Engineer: The target is the U6 snRNA-associated Sm-like protein LSm3 from Hanseniaspora: MSNNHTLDKKKNDLVPLDTLRLNLDMPVTVKLRDCRELRGTLQAFDNHCNLVLSDCVETVFKINDETDKIEILESNESEMLVVRGDNVLLLTT

The starting binder is a nanobody, numbered sequentially along its chain: DVQLQASGGGSVQAGGSLRLSCVASQNISSAIVNGWYRQVPGSQRERVALILNDIAFYAGSVEGRFTISRDNAKNSIYLQMNNLKPEDSAVYYCRAYTGKNYWGQGTQVTVSS

Computed backbone of the complex, before any changes:
């Protein structure tokens, strides 16, 4: 009911399956453990939180150690991406 | 390299059925994702059906009418299409993802009213 679809850091390995079901065929943002962020349409998922996204924009970033600002290194587009569940840090809508 | 050969398309009247087949040149039992996609000229390719670890997902427009399946012994992916409608007319492409994407060449489905 609240804005609690975002998982906190301590539980990022346990994305609730009901949250995934609610967002099937909808835009999602997925933060990955390797400094990437994906924006795309959720088309499939499994019990291990492997995901299939379509019409994806991938953003590769780093955090500047001196300023604590996020710097975008590159942005890539893909028609379809398969995301391994063990790389998923956070899913937001 | 894996090659996928799609077949089973053709012309059919609305309400009819077709079964699409996709045969892989090598064992694809390790594929994480298998699927069928379709494309109408001038549009982007769209998902019709996917299997992710034995769980099937369908586009809303085909749910209840289409069934995706996989037969690992035959290195094949199938799409059973029932109650076809003119808007189902498209080129249908199969896909296998094993860590690398492989696409079939497409098979034309034409549904006339």
């Amino acid at each position: 009911m609240s804005n609690n679809h975002t998982l906190d850091k301590k539980k990022n390995d346990l994305v609730p399956l009901d949250t995934l079901r609610l967002n099937l065929d909808m835009p999602v943002t997925v933060k990955l453990r390797d400094c990437r962020e994906l924006r795309g349409t959720l088309q499939a998922f499994d019990n291990h939180c492997n995901l299939v996204l379509s019409d994806c924009v991938e953003t590769v970033f780093k955090i500047n150690d001196e300023t604590d600002k996020i710097e975008i290194l590159e942005s890539n587009e893909s028609e379809m991406l398969v995301v391994r569940g063990d790389n998923v840090l956070l899913l937001t809508t | 390299d894996v090659q996928l050969q799609a077949s089973g398309g053709g012309s059919v009247q609305a309400g009819g059925s077709l079964r699409l087949s996709c045969v892989a040149s090598q064992n694809i039992s390790s594929a994480i994702v298998n699927g069928w996609y379709r494309q109408v000229p001038g549009s982007q390719r769209e998902r019709v059906a996917l299997i992710l670890n034995d769980i099937a997902f369908y586009a809303g427009s085909v749910e209840g009418r289409f069934t995706i399946s996989r037969d690992n012994a035959k290195n094949s992916i199938y799409l059973q299409m029932n109650n076809l409608k003119p808007e189902d007319s498209a080129v249908y492409y199969c896909r296998a993802y094993t860590g690398k994407n492989y696409w079939g060449q497409g098979t034309q489905v034409t549904v006339s009213s």

Where do they meet?

Analyst: Mostly on the target's strands. Binder CDR2 covers target A44, F45 and D46, reaching L24, N50 and V52. Binder CDR1, CDR3 and framework residues lie against target V52, M80 and V82, and framework R47 forms a salt bridge with target D25. All structures and outcomes here are computed predictions, with no laboratory measurement behind them.

Engineer: What does L52F do in the binder's CDR2?

Analyst: Predicted affinity increases. Leucine rests against target A44, F45, D46 and N50; phenylalanine keeps these and extends to V52 and V82, probably covering the nonpolar surface more fully. Binder R95 also gains a salt bridge with target E79. This mutant becomes the working design.

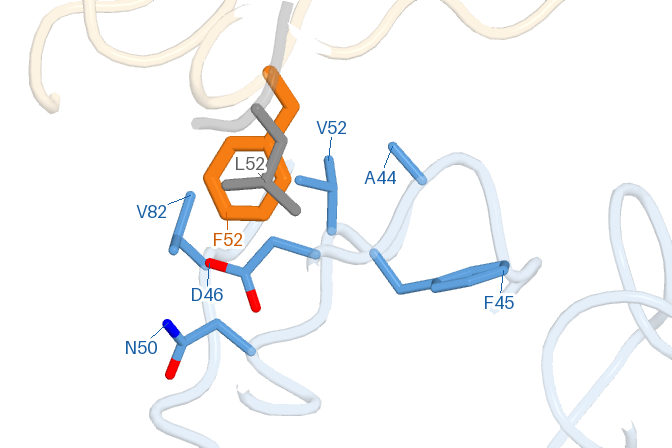
L52F beside target A44, F45, D46, N50, V52 and V82, with the old side chain gray, the new one orange and target residues blue. In every panel, a dashed line is a polar contact in that particular model; a bond that most other predictions lack is treated as absent in the text.

Engineer: What about F57N in CDR2, with Y97W and N101S in CDR3?

Analyst: They are predicted to be tolerated, without a gain, so the working design stays. N57 gives up the ring's contact with target L24 but hydrogen-bonds to the F45 backbone. W97 still covers target M80 and V82, without tyrosine's hydrogen bond to the M80 backbone. S101, like the asparagine, bonds to target E79.

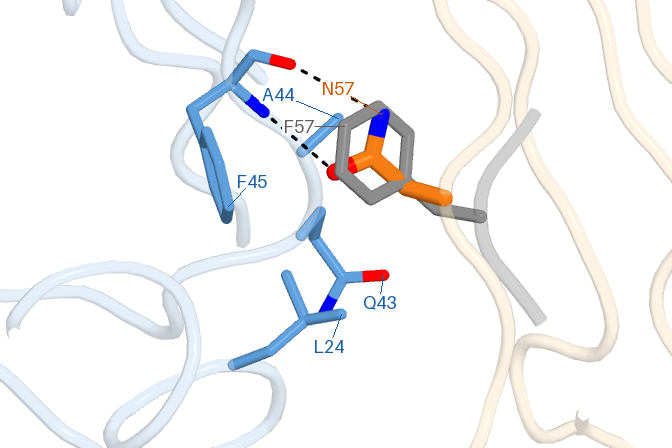
F57N with target L24, Q43, A44 and F45.

Engineer: And L50Y and N53I in CDR2, plus Y97F?

Analyst: The modelled interaction gets far weaker, with no reliable pose to inspect. Isoleucine cannot make N53's hydrogen bond to target D46, phenylalanine lacks Y97's hydroxyl, and tyrosine adds bulk where L50 meets target Q43. Any of these could contribute.

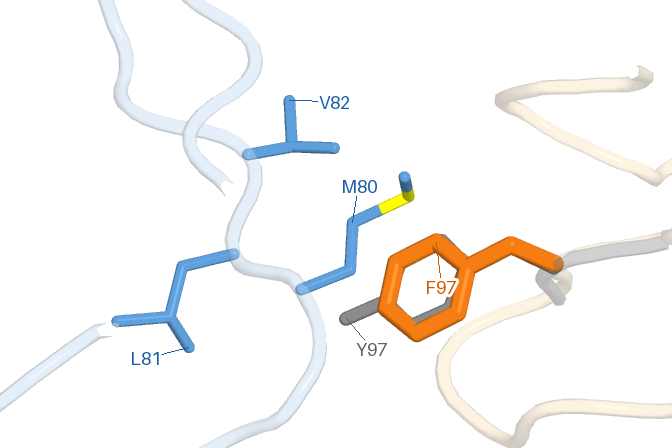
Y97F, overlaid on the earlier design's pose, with target M80, L81 and V82.

Engineer: How do A59R in CDR2 and T98D in CDR3 fare?

Analyst: Predicted affinity is lower. A59 only grazes target D25, and the arginine finds no lasting partner. Position 98 makes no stable contact either way, so the contacts leave the decline unexplained.

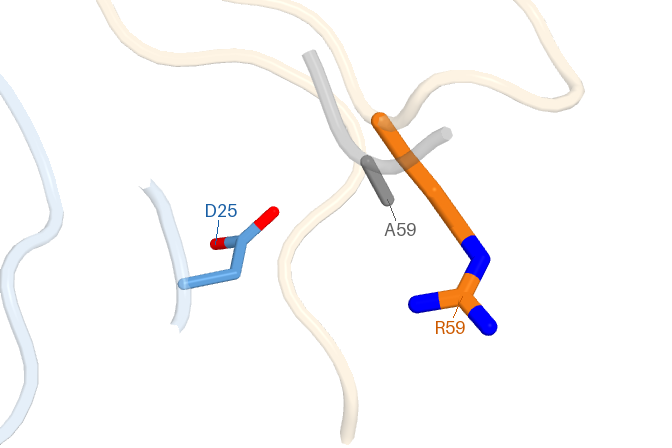
A59R with target D25.

Engineer: Suppose F57N and N101S come as a pair.

Analyst: That mutant underperforms in silico. N57 again trades ring packing for the backbone bond to target F45, S101 only brushes target E79, and binder Y97 loses target V82. Since the version including Y97W holds level, tryptophan seems to help in this setting.

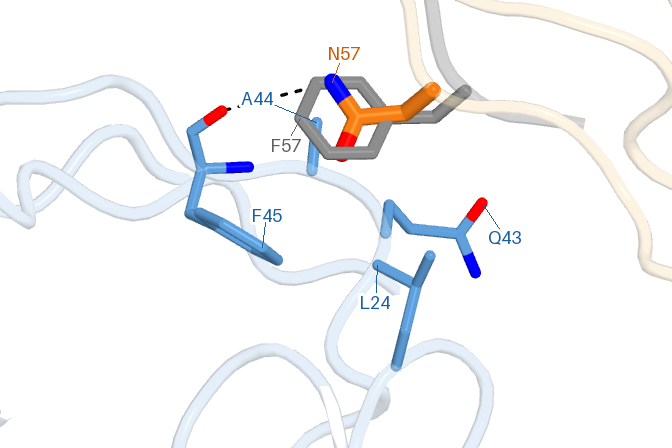
F57N near target L24, Q43, A44 and F45.

Engineer: What happens with N53H and I55V in CDR2?

Analyst: Predicted affinity decreases. Histidine preserves the hydrogen bond to target D46, but the shorter valine loses isoleucine's contact with that residue. Looser packing may be the cost, though the replacements are not separated.

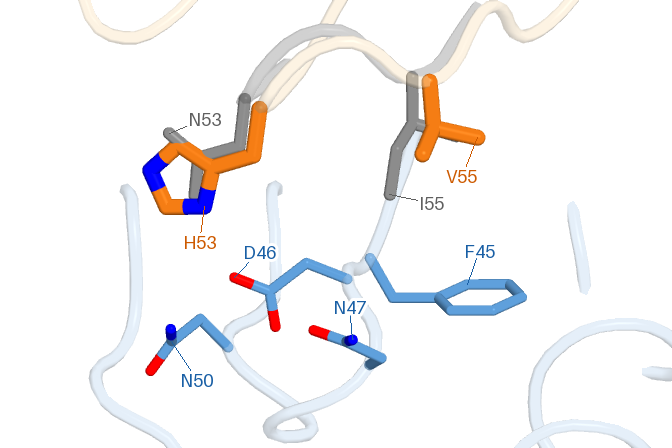
N53H and I55V with target F45, D46, N47 and N50.

Engineer: And A59R alone?

Analyst: It is predicted to be damaging. Arginine could pair with the acidic target D25, yet here it only skims it, as alanine does. In this background it apparently adds bulk and charge without earning a salt bridge.

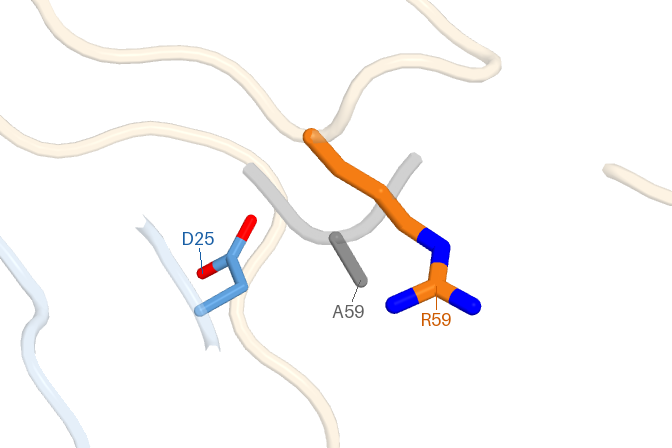
A59R near target D25.

Engineer: What follows from Y58I in CDR2 with Y97Q?

Analyst: Predicted affinity is far lower, and no dependable pose emerges. Y58 has only a glancing contact with target D25, whereas Y97 covers target M80 and V82. Putting a flexible polar chain on that hydrophobic patch is the likelier cause, but Y58I is not cleared.

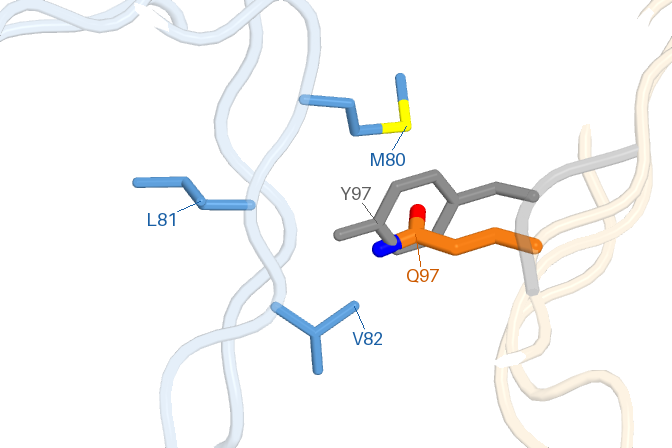
Y97Q with target M80, L81 and V82.

Engineer: How about F57N, Y97I and N101D?

Analyst: The modelled interaction gets weaker. N57 makes its usual trade, while I97 hardly reaches target M80, and binder V33 loses target V52 and M80. D101 replaces a hydrogen bond to target E79 with a nearby negative charge, which probably repels it.

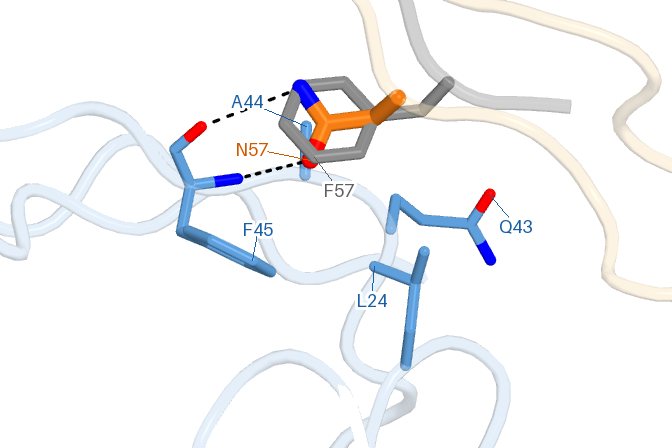
F57N beside target L24, Q43, A44 and F45.

Engineer: Does I32T in CDR1 matter?

Analyst: Predicted affinity is essentially unchanged. Isoleucine leans on target V82 and the smaller, more polar threonine scarcely does, so this contact seems dispensable. The working design still carries only L52F.

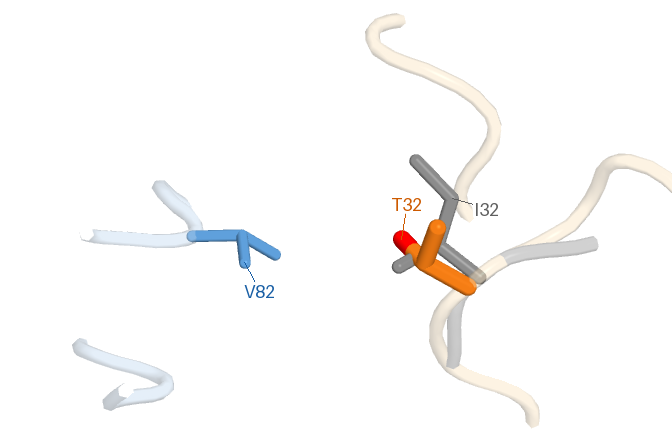
I32T with target V82.

Engineer: What about D54G in CDR2 with Y97W?

Analyst: The pair outperforms in silico and joins the working design. W97 drops the backbone hydrogen bond to target M80, but its broader ring may cover M80 and V82 better. Position 54 has no persistent target contact; glycine could ease the loop's turn or help by removing a charge near an acidic site. Neither replacement can take sole credit.

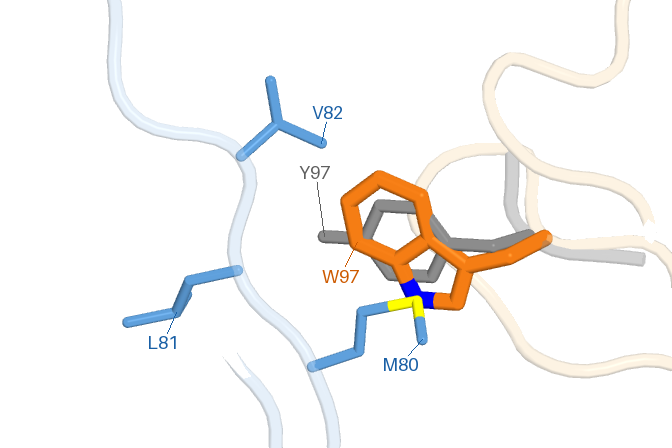
Y97W with target M80, L81 and V82.

Engineer: On that background, how do V33L in CDR1, N53S and Y58K do?

Analyst: Predicted affinity decreases. V33 touches target V52 and M80, while leucine keeps only V52. S53 retains the hydrogen bond to target D46, and K58 stays marginal to target D25. The lost M80 contact is a plausible cause.

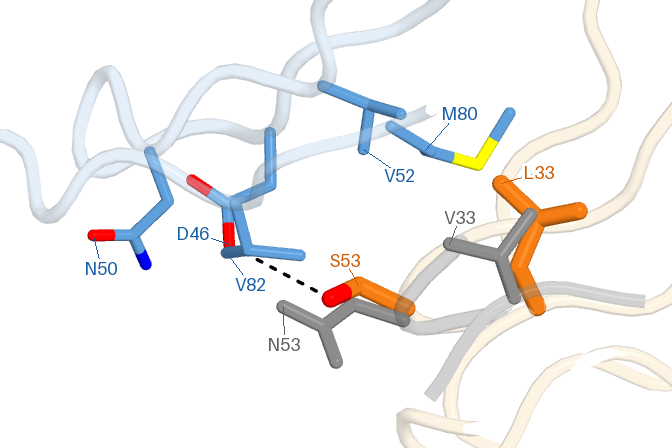
V33L and N53S with target D46, N50, V52, M80 and V82.

Engineer: And V33I, I55M and Y58S?

Analyst: These are predicted to be tolerated, with no advantage, and are not carried forward. Isoleucine, branched near the backbone like valine, keeps target V52 and M80. M55 still lies against target D46, and S58 remains at the fringe of target D25. The ring at 58 looks unnecessary here.

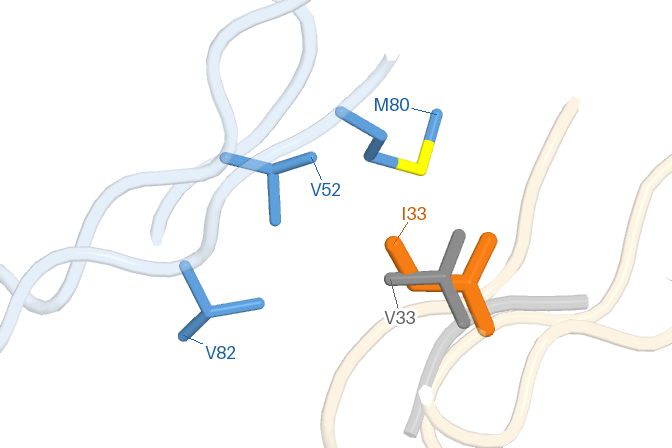
V33I with target V52, M80 and V82.

Engineer: What comes of N53Y, I55L and Y58F, all in CDR2?

Analyst: The modelled interaction gets much weaker. Y53 rests against target N50 instead of hydrogen-bonding to D46, and binder F52 also loses D46. L55 keeps its contact there, while F58 sits clear of the target. Disruption around D46 is the likeliest explanation.

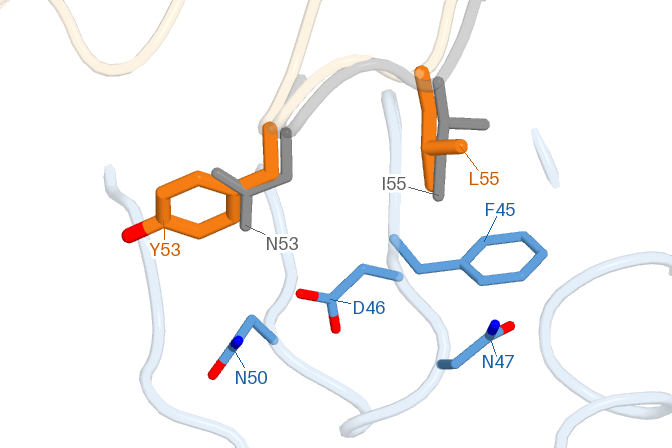
I55L and N53Y with target F45, D46, N47 and N50.

Engineer: How does Y58H fare with R95Q and W97V in CDR3?

Analyst: It underperforms in silico. R95 and W97 both press against target M80, but their shorter substitutes only graze it, and V97 misses target V82. H58 loses a faint contact with target D25. Uncovering the hydrophobic patch probably matters most.

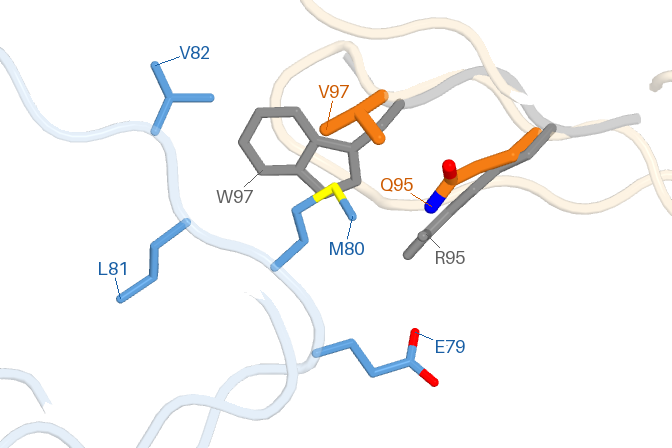
W97V and R95Q with target E79, M80, L81 and V82.

Engineer: What does N101S do by itself?

Analyst: Predicted affinity stays about level, and the working design keeps N101. Serine loses asparagine's hydrogen bond to target E79, suggesting that this bond contributes little.

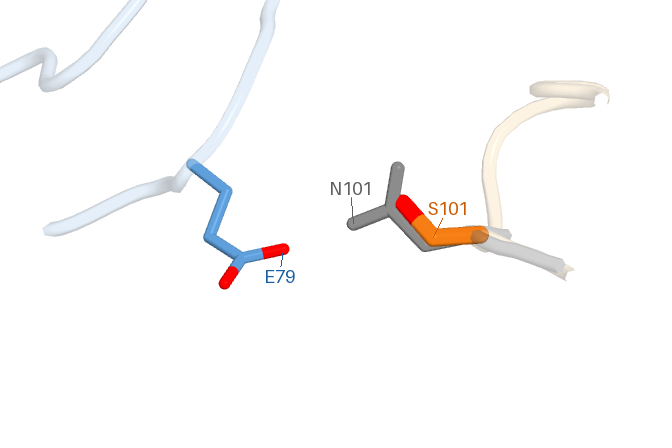
N101S with target E79.

Engineer: What about I55V, F57N and A59R together?

Analyst: The combination is predicted to be advantageous and enters the working design. R59 now forms a salt bridge with target D25, which alanine does not reach. N57 swaps target L24 for the F45 backbone bond, V55 keeps target D46, and binder framework Y37 gains a hydrogen bond to target Q43.

Each replacement also appears in a mutant with lower predicted affinity, so context matters. Removing the ring at 57 may let arginine reach D25, but D54G and Y97W are now present too, and no mutant isolates the cause.

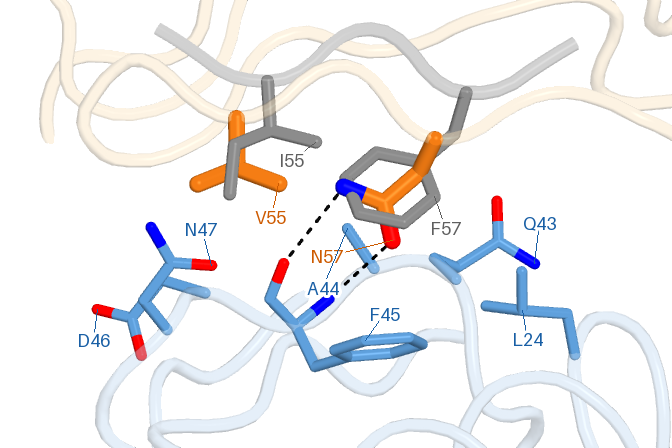
F57N and I55V with target L24, Q43, A44, F45, D46 and N47.

Engineer: And V33F with F52G?

Analyst: Predicted affinity is far lower, with no trustworthy pose. Glycine removes the ring spanning target A44 through D46, N50 through V52, and V82. A new ring at 33 apparently cannot compensate, and may itself crowd target V52 and M80.

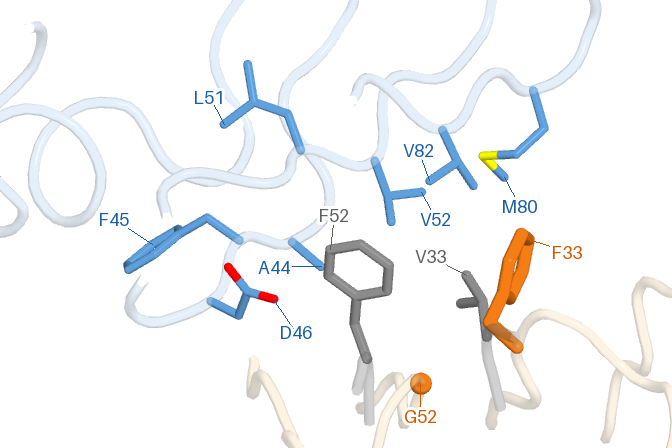
F52G and V33F with target A44, F45, D46, L51, V52, M80 and V82.

Engineer: What does G99S do in CDR3?

Analyst: The modelled interaction gets weaker. Neither residue holds a contact with the target, so the interface offers no explanation. Glycine may permit a loop shape that serine disfavors.

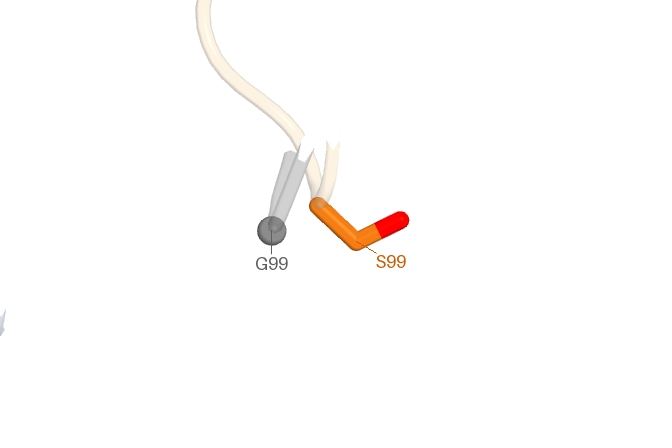
G99S, with no target residue close enough to draw.

Engineer: Which design comes out best overall?

Analyst: The working design with L52F, D54G, I55V, F57N, A59R and Y97W: DVQLQASGGGSVQAGGSLRLSCVASQNISSAIVNGWYRQVPGSQRERVALIFNGVANYRGSVEGRFTISRDNAKNSIYLQMNNLKPEDSAVYYCRAWTGKNYWGQGTQVTVSS

Its predicted affinity is far higher than the starting binder's, although confidence in the modelled interface is only moderate. It also shows a salt bridge between binder framework E63 and target R21.

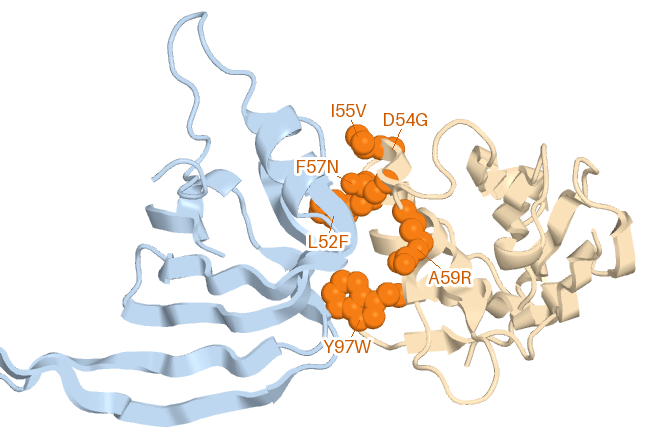
The whole final complex, with the target pale blue, the binder pale orange and side chains that differ from the start as orange spheres.

Engineer: So what does this target want from a binder?

Analyst: The predictions favor an aromatic core with polar partners around it. Binder F52 spans the strand surface, and a large ring at 97, tryptophan in the best design, covers target M80 and V82. Valine or isoleucine at 33 and the long R95 side chain complete that cover. Binder 53 appears to need a hydrogen-bond donor for target D46. R47 pairs with target D25, as does R59, which is favored only in the design also carrying V55 and N57.

The predictions argue against small or polar residues at 52 and 97, and against serine in place of G99. Less certainly, since these replacements come in groups, they disfavor a hydrophobic or bulky residue at 53 and an acid at 101 facing target E79.